The site on this ATPase from Thermococci posed a mixed chemical problem. Its largely helical surface set leucines, isoleucines and aromatic rings beside arginines and glutamates, so a binder had to cover nonpolar patches while accommodating the charges next to them.

The target sequence: MIKPVGDDFIKRYRLEYNLEALERVRGKIGERVYSRLRALIEYRLTGEEFDRSPIGVKIALAFSAGSDSTAALKILRWAGFEAVPVTVRLPQMSEAVVERAERLGAVFVEVPGYLEVITAQMEKGAPVCGKCHSMVMAAVEGYAKENGIKILASGDLLSSGLISIYETREIVTLNLPAFLALDKAEIIEIIGGRYDLKFGCPLLWETFRKAPSVKRFAIQRILRELRARSISPEMAEALILDVLSR

The starting design, a 92-residue minibinder: EEEDFDEDDEDDDDDDDDDDKFKKLKKKLKKELSKFQKLLLQLDEEIMKIVEEYEKEDDDDKPEVVKKLRKSLYQYQGEGDLTFDILKKLFK

Predicted complex (target, then binder):
Amino acid sequence: MIKPVGDDFIKRYRLEYNLEALERVRGKIGERVYSRLRALIEYRLTGEEFDRSPIGVKIALAFSAGSDSTAALKILRWAGFEAVPVTVRLPQMSEAVVERAERLGAVFVEVPGYLEVITAQMEKGAPVCGKCHSMVMAAVEGYAKENGIKILASGDLLSSGLISIYETREIVTLNLPAFLALDKAEIIEIIGGRYDLKFGCPLLWETFRKAPSVKRFAIQRILRELRARSISPEMAEALILDVLSR
Amino acid sequence: EEEDFDEDDEDDDDDDDDDDKFKKLKKKLKKELSKFQKLLLQLDEEIMKIVEEYEKEDDDDKPEVVKKLRKSLYQYQGEGDLTFDILKKLFK
């Protein structure tokens, strides 16, 4: 499962910052959840074992069945949370991805009018992936609210920043890999399987074919993740070559 | 070249006992962050030039360009990112 970070200065610094972010939401998540999330960070910092018995708390996880969200699902369940994987059914999702999400227990939700909105973004030259992500997260938030779930988690890793847990609209969002200062190599190890590193989704790949000049922005995003140490130089190479092959 | 355009004149008086030391440290770290940001942008441009070279080369020559890319990606992941993350937090 997850391991202590050892003497990795950057990860230790990020974990200490995440303790501060956790304190800011303490009153919103309650003491049992607070103590368990704090224990997760302490385990990453020191290796100190903690009680992982079921906590009786549901967390809605935005679940793509990709490596990052699958690792997040495994970690949440390992830590004693009732993680409910919520998959937003997008038209570009392959049957293989849908079947994998089903096997992992996902609840499926829809975004009416998704393609119309995304197509309009593409025609305006506006950010497509950011809008897609916001629509997905809003749908999972809606599910969480309808089911009385106060914590929404994600597998967000590739844009690892200093903000990993926060509250908006009475929902606490937990970007779990960022919260634990995980990198992609750790994610792959946690899931125990092979994952081919691919950048983007079929919708983005169609955009690359129609407007190859946009590949530069994808490569710049990969370089940002390398700078943030979310990926290794070997992974960045593989992802850049993947973008260029499309 | 003497023109330090210092746009951050906002004082934070929440900590009186080290106020002068904190202001001097903040100003110095802001200058170092700017230097590292410029270096990172230069390295970013160098990598994008290698990508352009890759796209232009015949398939037989692409392995050599990939080696060049790999070397530059390792250089890109240098001490600058460590300093950038820490300095960004200190100034926000």

All structures and effects described here came from computation, not measurement. Each variant was made from the best design so far, called the template, and compared with it. Mutations always refer to the binder. At the start, binder helices 2 and 3 lay against the target between R216 and L244.

## Variant 1: L73K, Y76W

Relative to the template, L73K with Y76W greatly weakened the predicted association with the target. Both positions lay in helix 3, where L73 had nestled among target L226, A236, E237 and I240, and Y76 had leaned on L223, L226 and R227. The variant could not be placed reliably, so its contacts were unknown. A charge in a mostly nonpolar pocket may have been costly, as may the larger ring at 76.

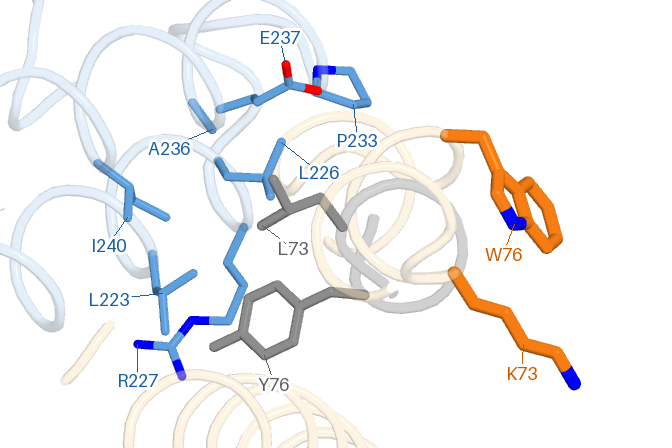
L73K and Y76W are laid onto the earlier pose near target L223, L226 and I240, with old side chains gray, new ones orange and target residues blue. Dashes in these pictures mark polar contacts in a single prediction; the discussion ignores those that don't recur across predictions.

## Variant 2: L40I, L69F, K89L

With L40I, L69F and K89L, the binder was expected to bind much less strongly. L40 in helix 2 had rested against target R227 and L69 in helix 3 against I240, while K89 had no regular partner. No trustworthy arrangement emerged. All three new residues were hydrophobic, so a poor fit of the branched isoleucine or bulky phenylalanine was a plausible cause.

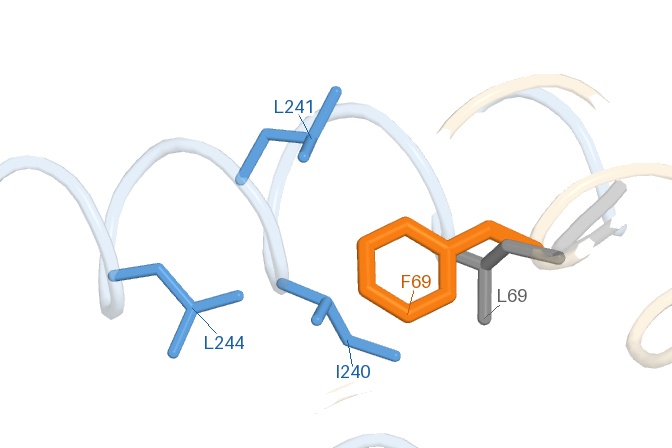
L69F is shown with target I240, L241 and L244.

## Variant 3: I47L, R70S, L73V

The binder carrying I47L, R70S and L73V fell far short of the template in predicted binding. I47 in helix 2 had touched target L223, and R70 in helix 3 had formed a salt bridge with E237. Serine could not supply that charge, and valine offered less reach than L73. Either might have mattered, but the modelled complex was too uncertain to tell.

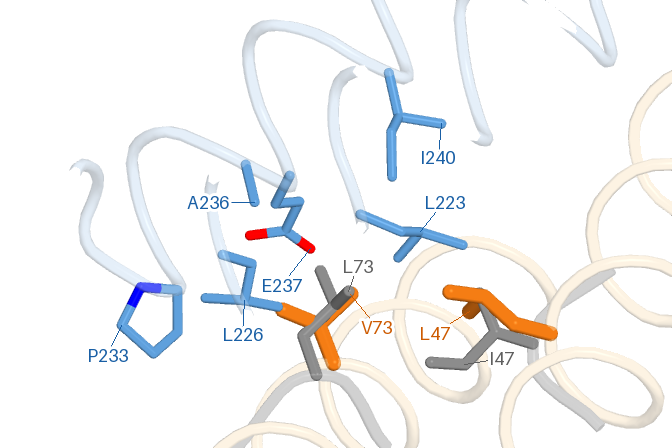
L73V and I47L are shown with target L223, L226, A236 and I240.

## Variant 4: I47M, L73A, Q77W

Following I47M, L73A and Q77W, computed binding was far weaker. Q77 in helix 3 had lain against target L226 and P233, beside the pocket holding L73. Alanine may have left a cavity there, and tryptophan may have crowded the edge. Without a dependable pose, these remained guesses.

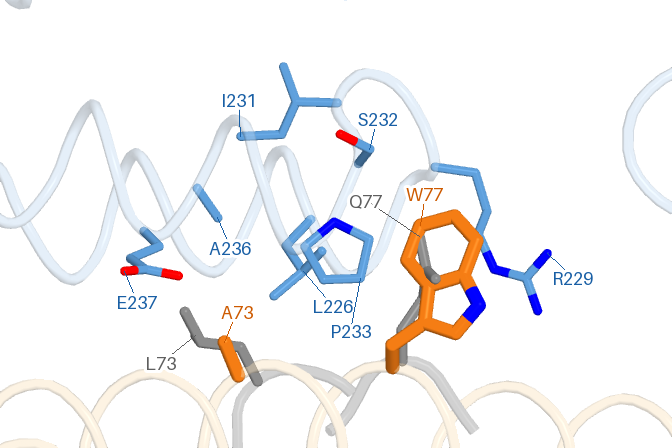
Q77W and L73A are shown with target L226, R229, P233 and A236.

## Variant 5: E52D, E55S, L73M

Together, E52D, E55S and L73M weakened the predicted association. In helix 2, E52 had paired with target R216 and E55 had lain against L244. Both replacements were shorter and might have failed to reach, while methionine kept position 73 nonpolar but changed its shape. The loss was milder than in the earlier variants, though the placement was again unreliable.

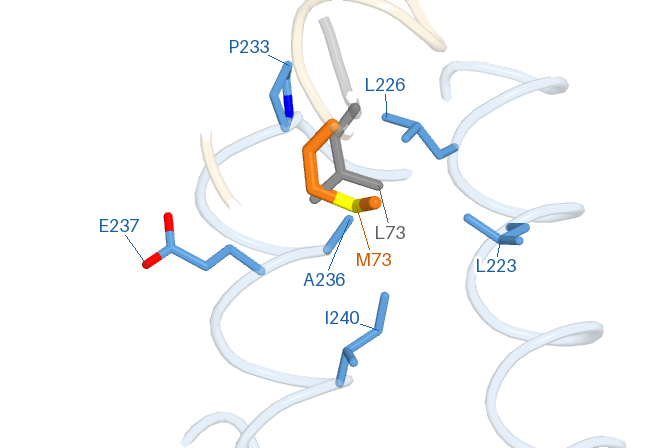
L73M is shown with target L226, A236, E237 and I240.

## Variant 6: E55V, L73D, K89V

Once given E55V, L73D and K89V, the binder was predicted to bind much less strongly, and no clear binding mode was found. Aspartate at 73 would have put a negative charge among nonpolar groups and near target E237, a likely penalty. Every replacement of L73 had now accompanied a loss, which suggested that leucine suited the pocket, although none was tested alone.

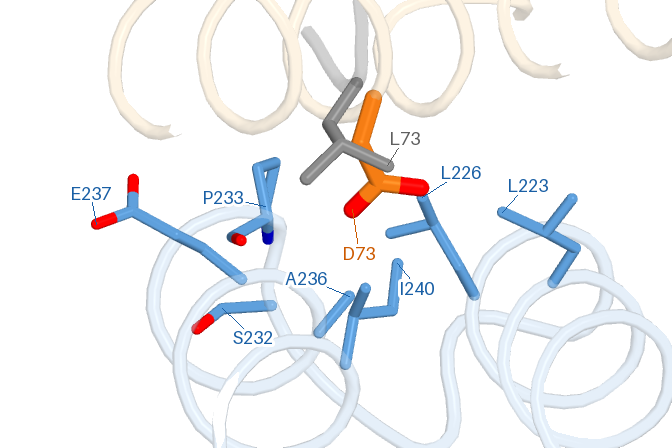
L73D is laid onto the earlier pose among target L226, A236, E237 and I240.

## Variant 7: L40Q, D81L, F84H

The binder carrying L40Q, D81L and F84H outperformed the template in predicted binding. Q40 kept the contact that leucine had made with target R227 and added a hydrogen bond, as an amide can with a guanidinium group. In helix 3, neither D81 nor F84 had engaged the target consistently. L81 now met I10 and R229, and H84 grazed R14. The gain plausibly came from the new hydrogen bond, the wider nonpolar contact or both. This variant became the template.

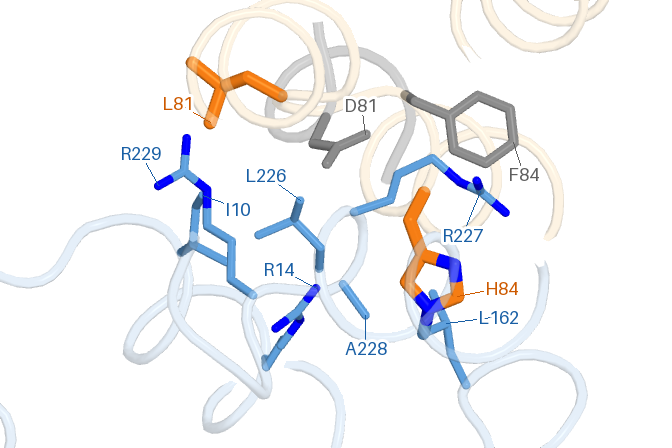
D81L and F84H are shown with target I10, R14 and R229.

## Variant 8: E55R, L69V, L81I

After E55R, L69V and L81I, the binder was expected to bind far more weakly. The mutations reversed the charge next to target L244, shortened the side chain facing I240 and reshaped the one meeting I10 and R229. Valine and isoleucine branch close to the backbone and favor helices less than leucine, which may have contributed. The pose was too doubtful to locate the cause.

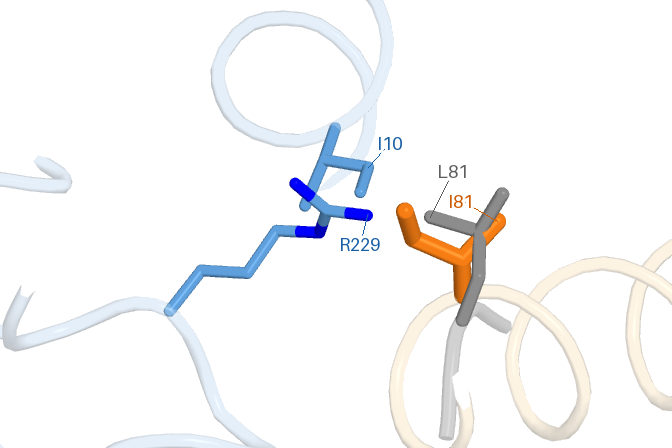
L81I is laid onto the earlier pose beside target I10 and R229.

## Variant 9: R70Y, K89R, K92V

Compared with the template, R70Y, K89R and K92V sharply weakened the modelled association. Y70 lost the salt bridge to target E237, instead lying against P233, E234 and E237 and hydrogen bonding to E234. Position 89 moved from target Y13 to Y17 and formed a salt bridge with E20, while the terminal V92 only brushed Y17.

Elsewhere, binder D44 paired with R227 and Q77 bonded to the I231 backbone, but L69 left I240 and Y74 lost its hydrogen bond to E234. The new contacts apparently did not make up for the established ones.

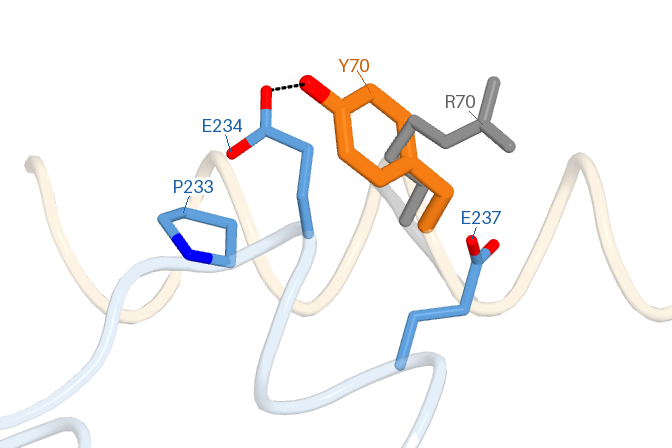
R70Y is shown with target P233, E234 and E237.

## Variant 10: K88Y, K89E

With K88Y and K89E, the binder was predicted to bind more strongly. Both lysines, at the end of helix 3, had touched target Y13. E89 kept that contact and added a hydrogen bond, a good match between carboxylate and phenol, whereas Y88 only skimmed S160. Binder L73 gained contact with P233 and Y74 with E234, and Q77 bonded to the L226 backbone, although L69 left I240. The benefit may therefore have been spread along the helix. Both mutations were carried forward.

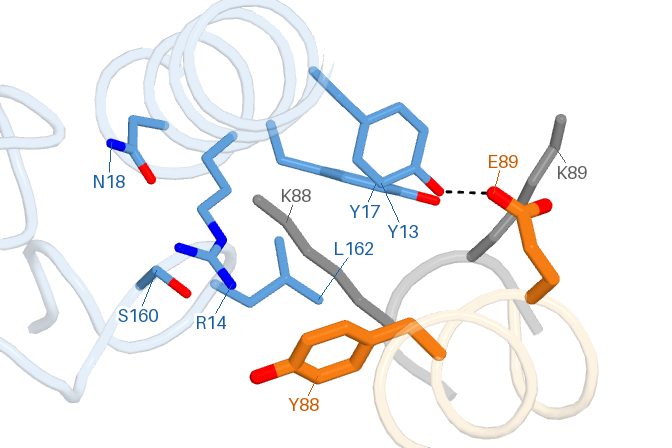
K88Y and K89E are shown with target Y13, Y17 and S160.

## Variant 11: E79V, D85Y

The binder carrying E79V and D85Y surpassed the template in computed binding. Position 79 in helix 3 had no lasting target contact before or after. D85 had only grazed target I10, whereas Y85 settled against F9, probably a better neighbor for a ring than for a carboxylate.

Binder D44 gained a hydrogen bond to Q220, L69 returned to I240 and H84 reached I10. Contacts of D44 with L223, E45 with R216 and L73 with P233 were lost. This variant became the template.

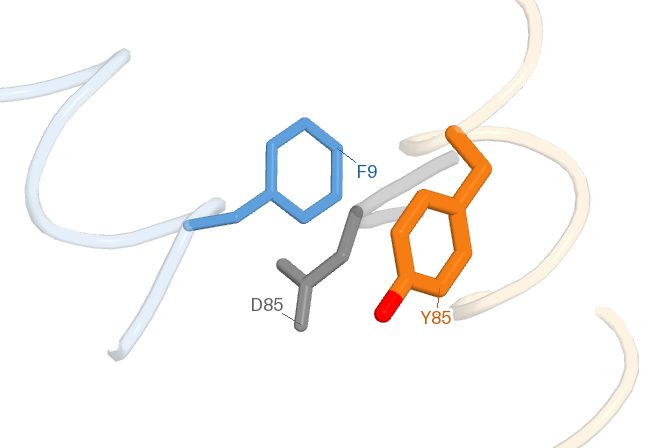
D85Y is shown beside target F9, with the old binder laid onto the new pose.

## Variant 12: I47M, Y74I

Following I47M and Y74I, predicted binding was weaker. M47 still touched target L223, and I74 in helix 3 still touched P233. Isoleucine, however, lacked the hydroxyl for Y74's hydrogen bond to E234, and the bond from binder D44 to Q220 also disappeared. Those polar losses offered a likely explanation, though a cost from methionine could not be excluded.

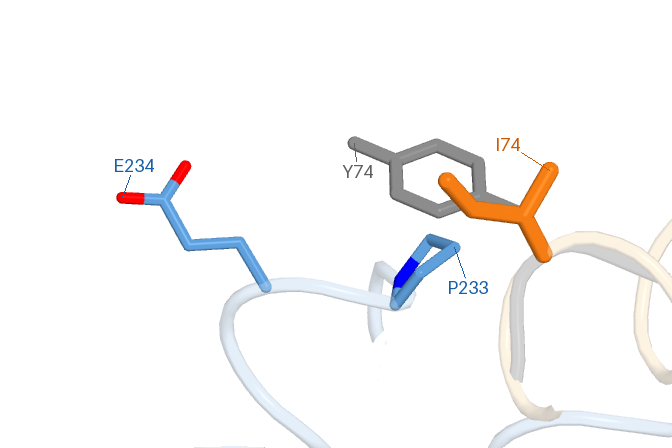
Y74I is shown with target P233 and E234.

## Variant 13: D14K, D44N, Q77D

Relative to the template, D14K, D44N and Q77D strengthened the predicted association. Position 14 in helix 1 stayed out of the interface, and N44 in helix 2 preserved the hydrogen bond to target Q220. D77 remained against L226 and P233 but turned a simple contact with R229 into a salt bridge and a backbone hydrogen bond.

Binder L81 and H84 also gained contact with R229, and Y74 with E234, while L73 left L226 and L81 left I10. Charge pairing with the loop arginine was the most evident explanation, but it was not isolated. All three mutations were kept.

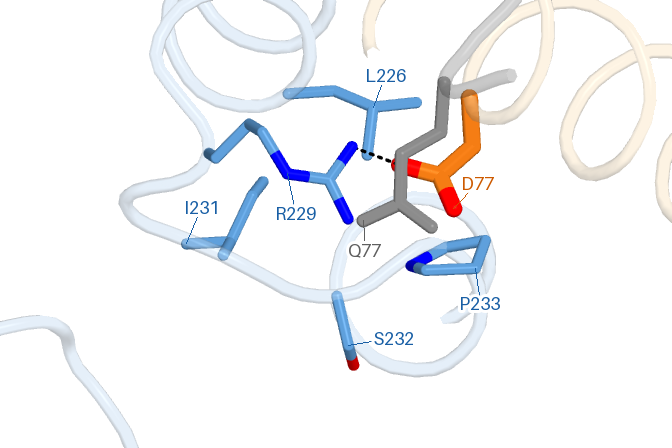
Q77D is shown with target L226, R229 and P233.

## Variant 14: Q37E, M48H, V66T

With Q37E, M48H and V66T, the binder was expected to bind about as strongly as before. In helix 2, position 37 had no consistent partner either way, and H48 kept methionine's contacts with target R216 and I219 while adding a hydrogen bond to Q220. In helix 3, V66 had rested on L241, but the more polar T66 only brushed L241 and E237. A gain and a loss may have cancelled, or neither mattered much. The template was unchanged.

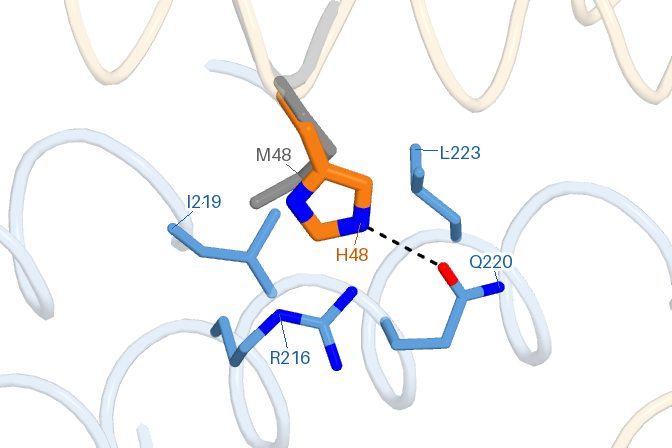
M48H is shown with target R216, I219 and Q220.

## Variant 15: K28E, M48H, Q75E

The binder carrying K28E, M48H and Q75E roughly matched the template in predicted binding. Positions 28 and 75 had no regular target contacts before or after. H48 stayed against target R216 and I219 and hydrogen bonded to R216 and Q220, while binder E45 regained its salt bridge with R216. These added contacts brought no evident advantage, perhaps because polar groups must give up water to make them. The template was retained.

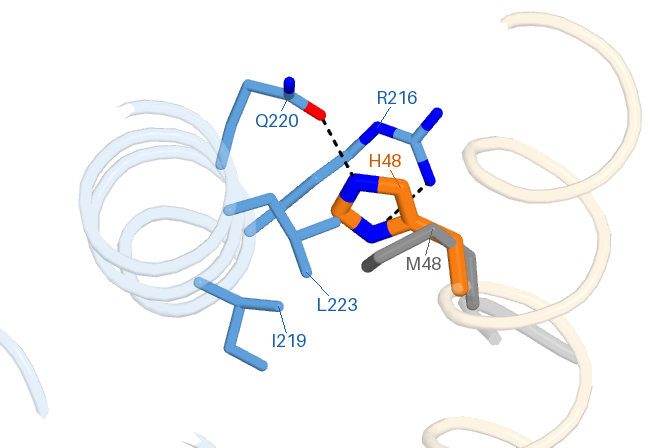
M48H is shown with target R216, I219, Q220 and L223.

## The final design and the site's preferences

The best design was variant 13, with a confidently modelled interface and far stronger predicted binding than the start. It carried D14K, L40Q, D44N, Q77D, E79V, D81L, F84H, D85Y, K88Y and K89E.

Its sequence: EEEDFDEDDEDDDKDDDDDDKFKKLKKKLKKELSKFQKLQLQLNEEIMKIVEEYEKEDDDDKPEVVKKLRKSLYQYDGVGLLTHYILYELFK

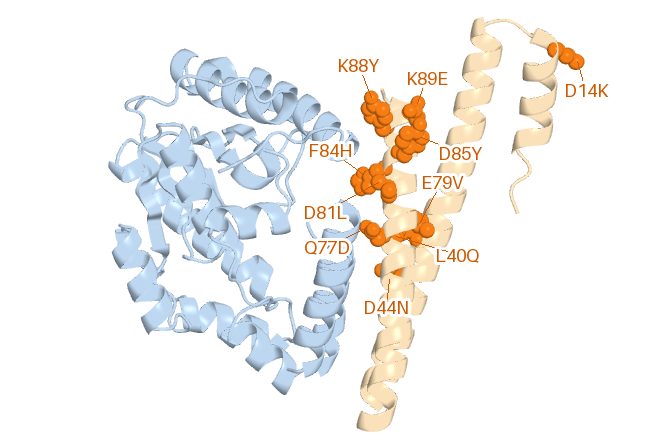
The whole final complex is shown with the target pale blue, the binder pale orange and side chains that differ from the start as orange spheres.

The predictions favored keeping the nonpolar center: binder L73 against target A236 and I240, L69 on I240, I47 and Y76 on L223, and V51, Y54 and V66 along I219, L241 and L244. Position 48 accepted methionine or histidine.

Around that center, they favored matched polar partners: binder E52 for target R216, R70 for E237 and D77 for R229, with Y74 bonding to E234, an amide at 40 by R227 and asparagine or aspartate at 44 by Q220. They also favored extending contact along helix 3, where L81, H84, Y85 and Y88 finally covered target F9, I10, Y13 and R229.

The changes to avoid, as far as combined mutations could show, were charged or smaller residues at 73, resizing L69, shortening E52, replacing E55, and removing the charge at 70 or the tyrosine at 74.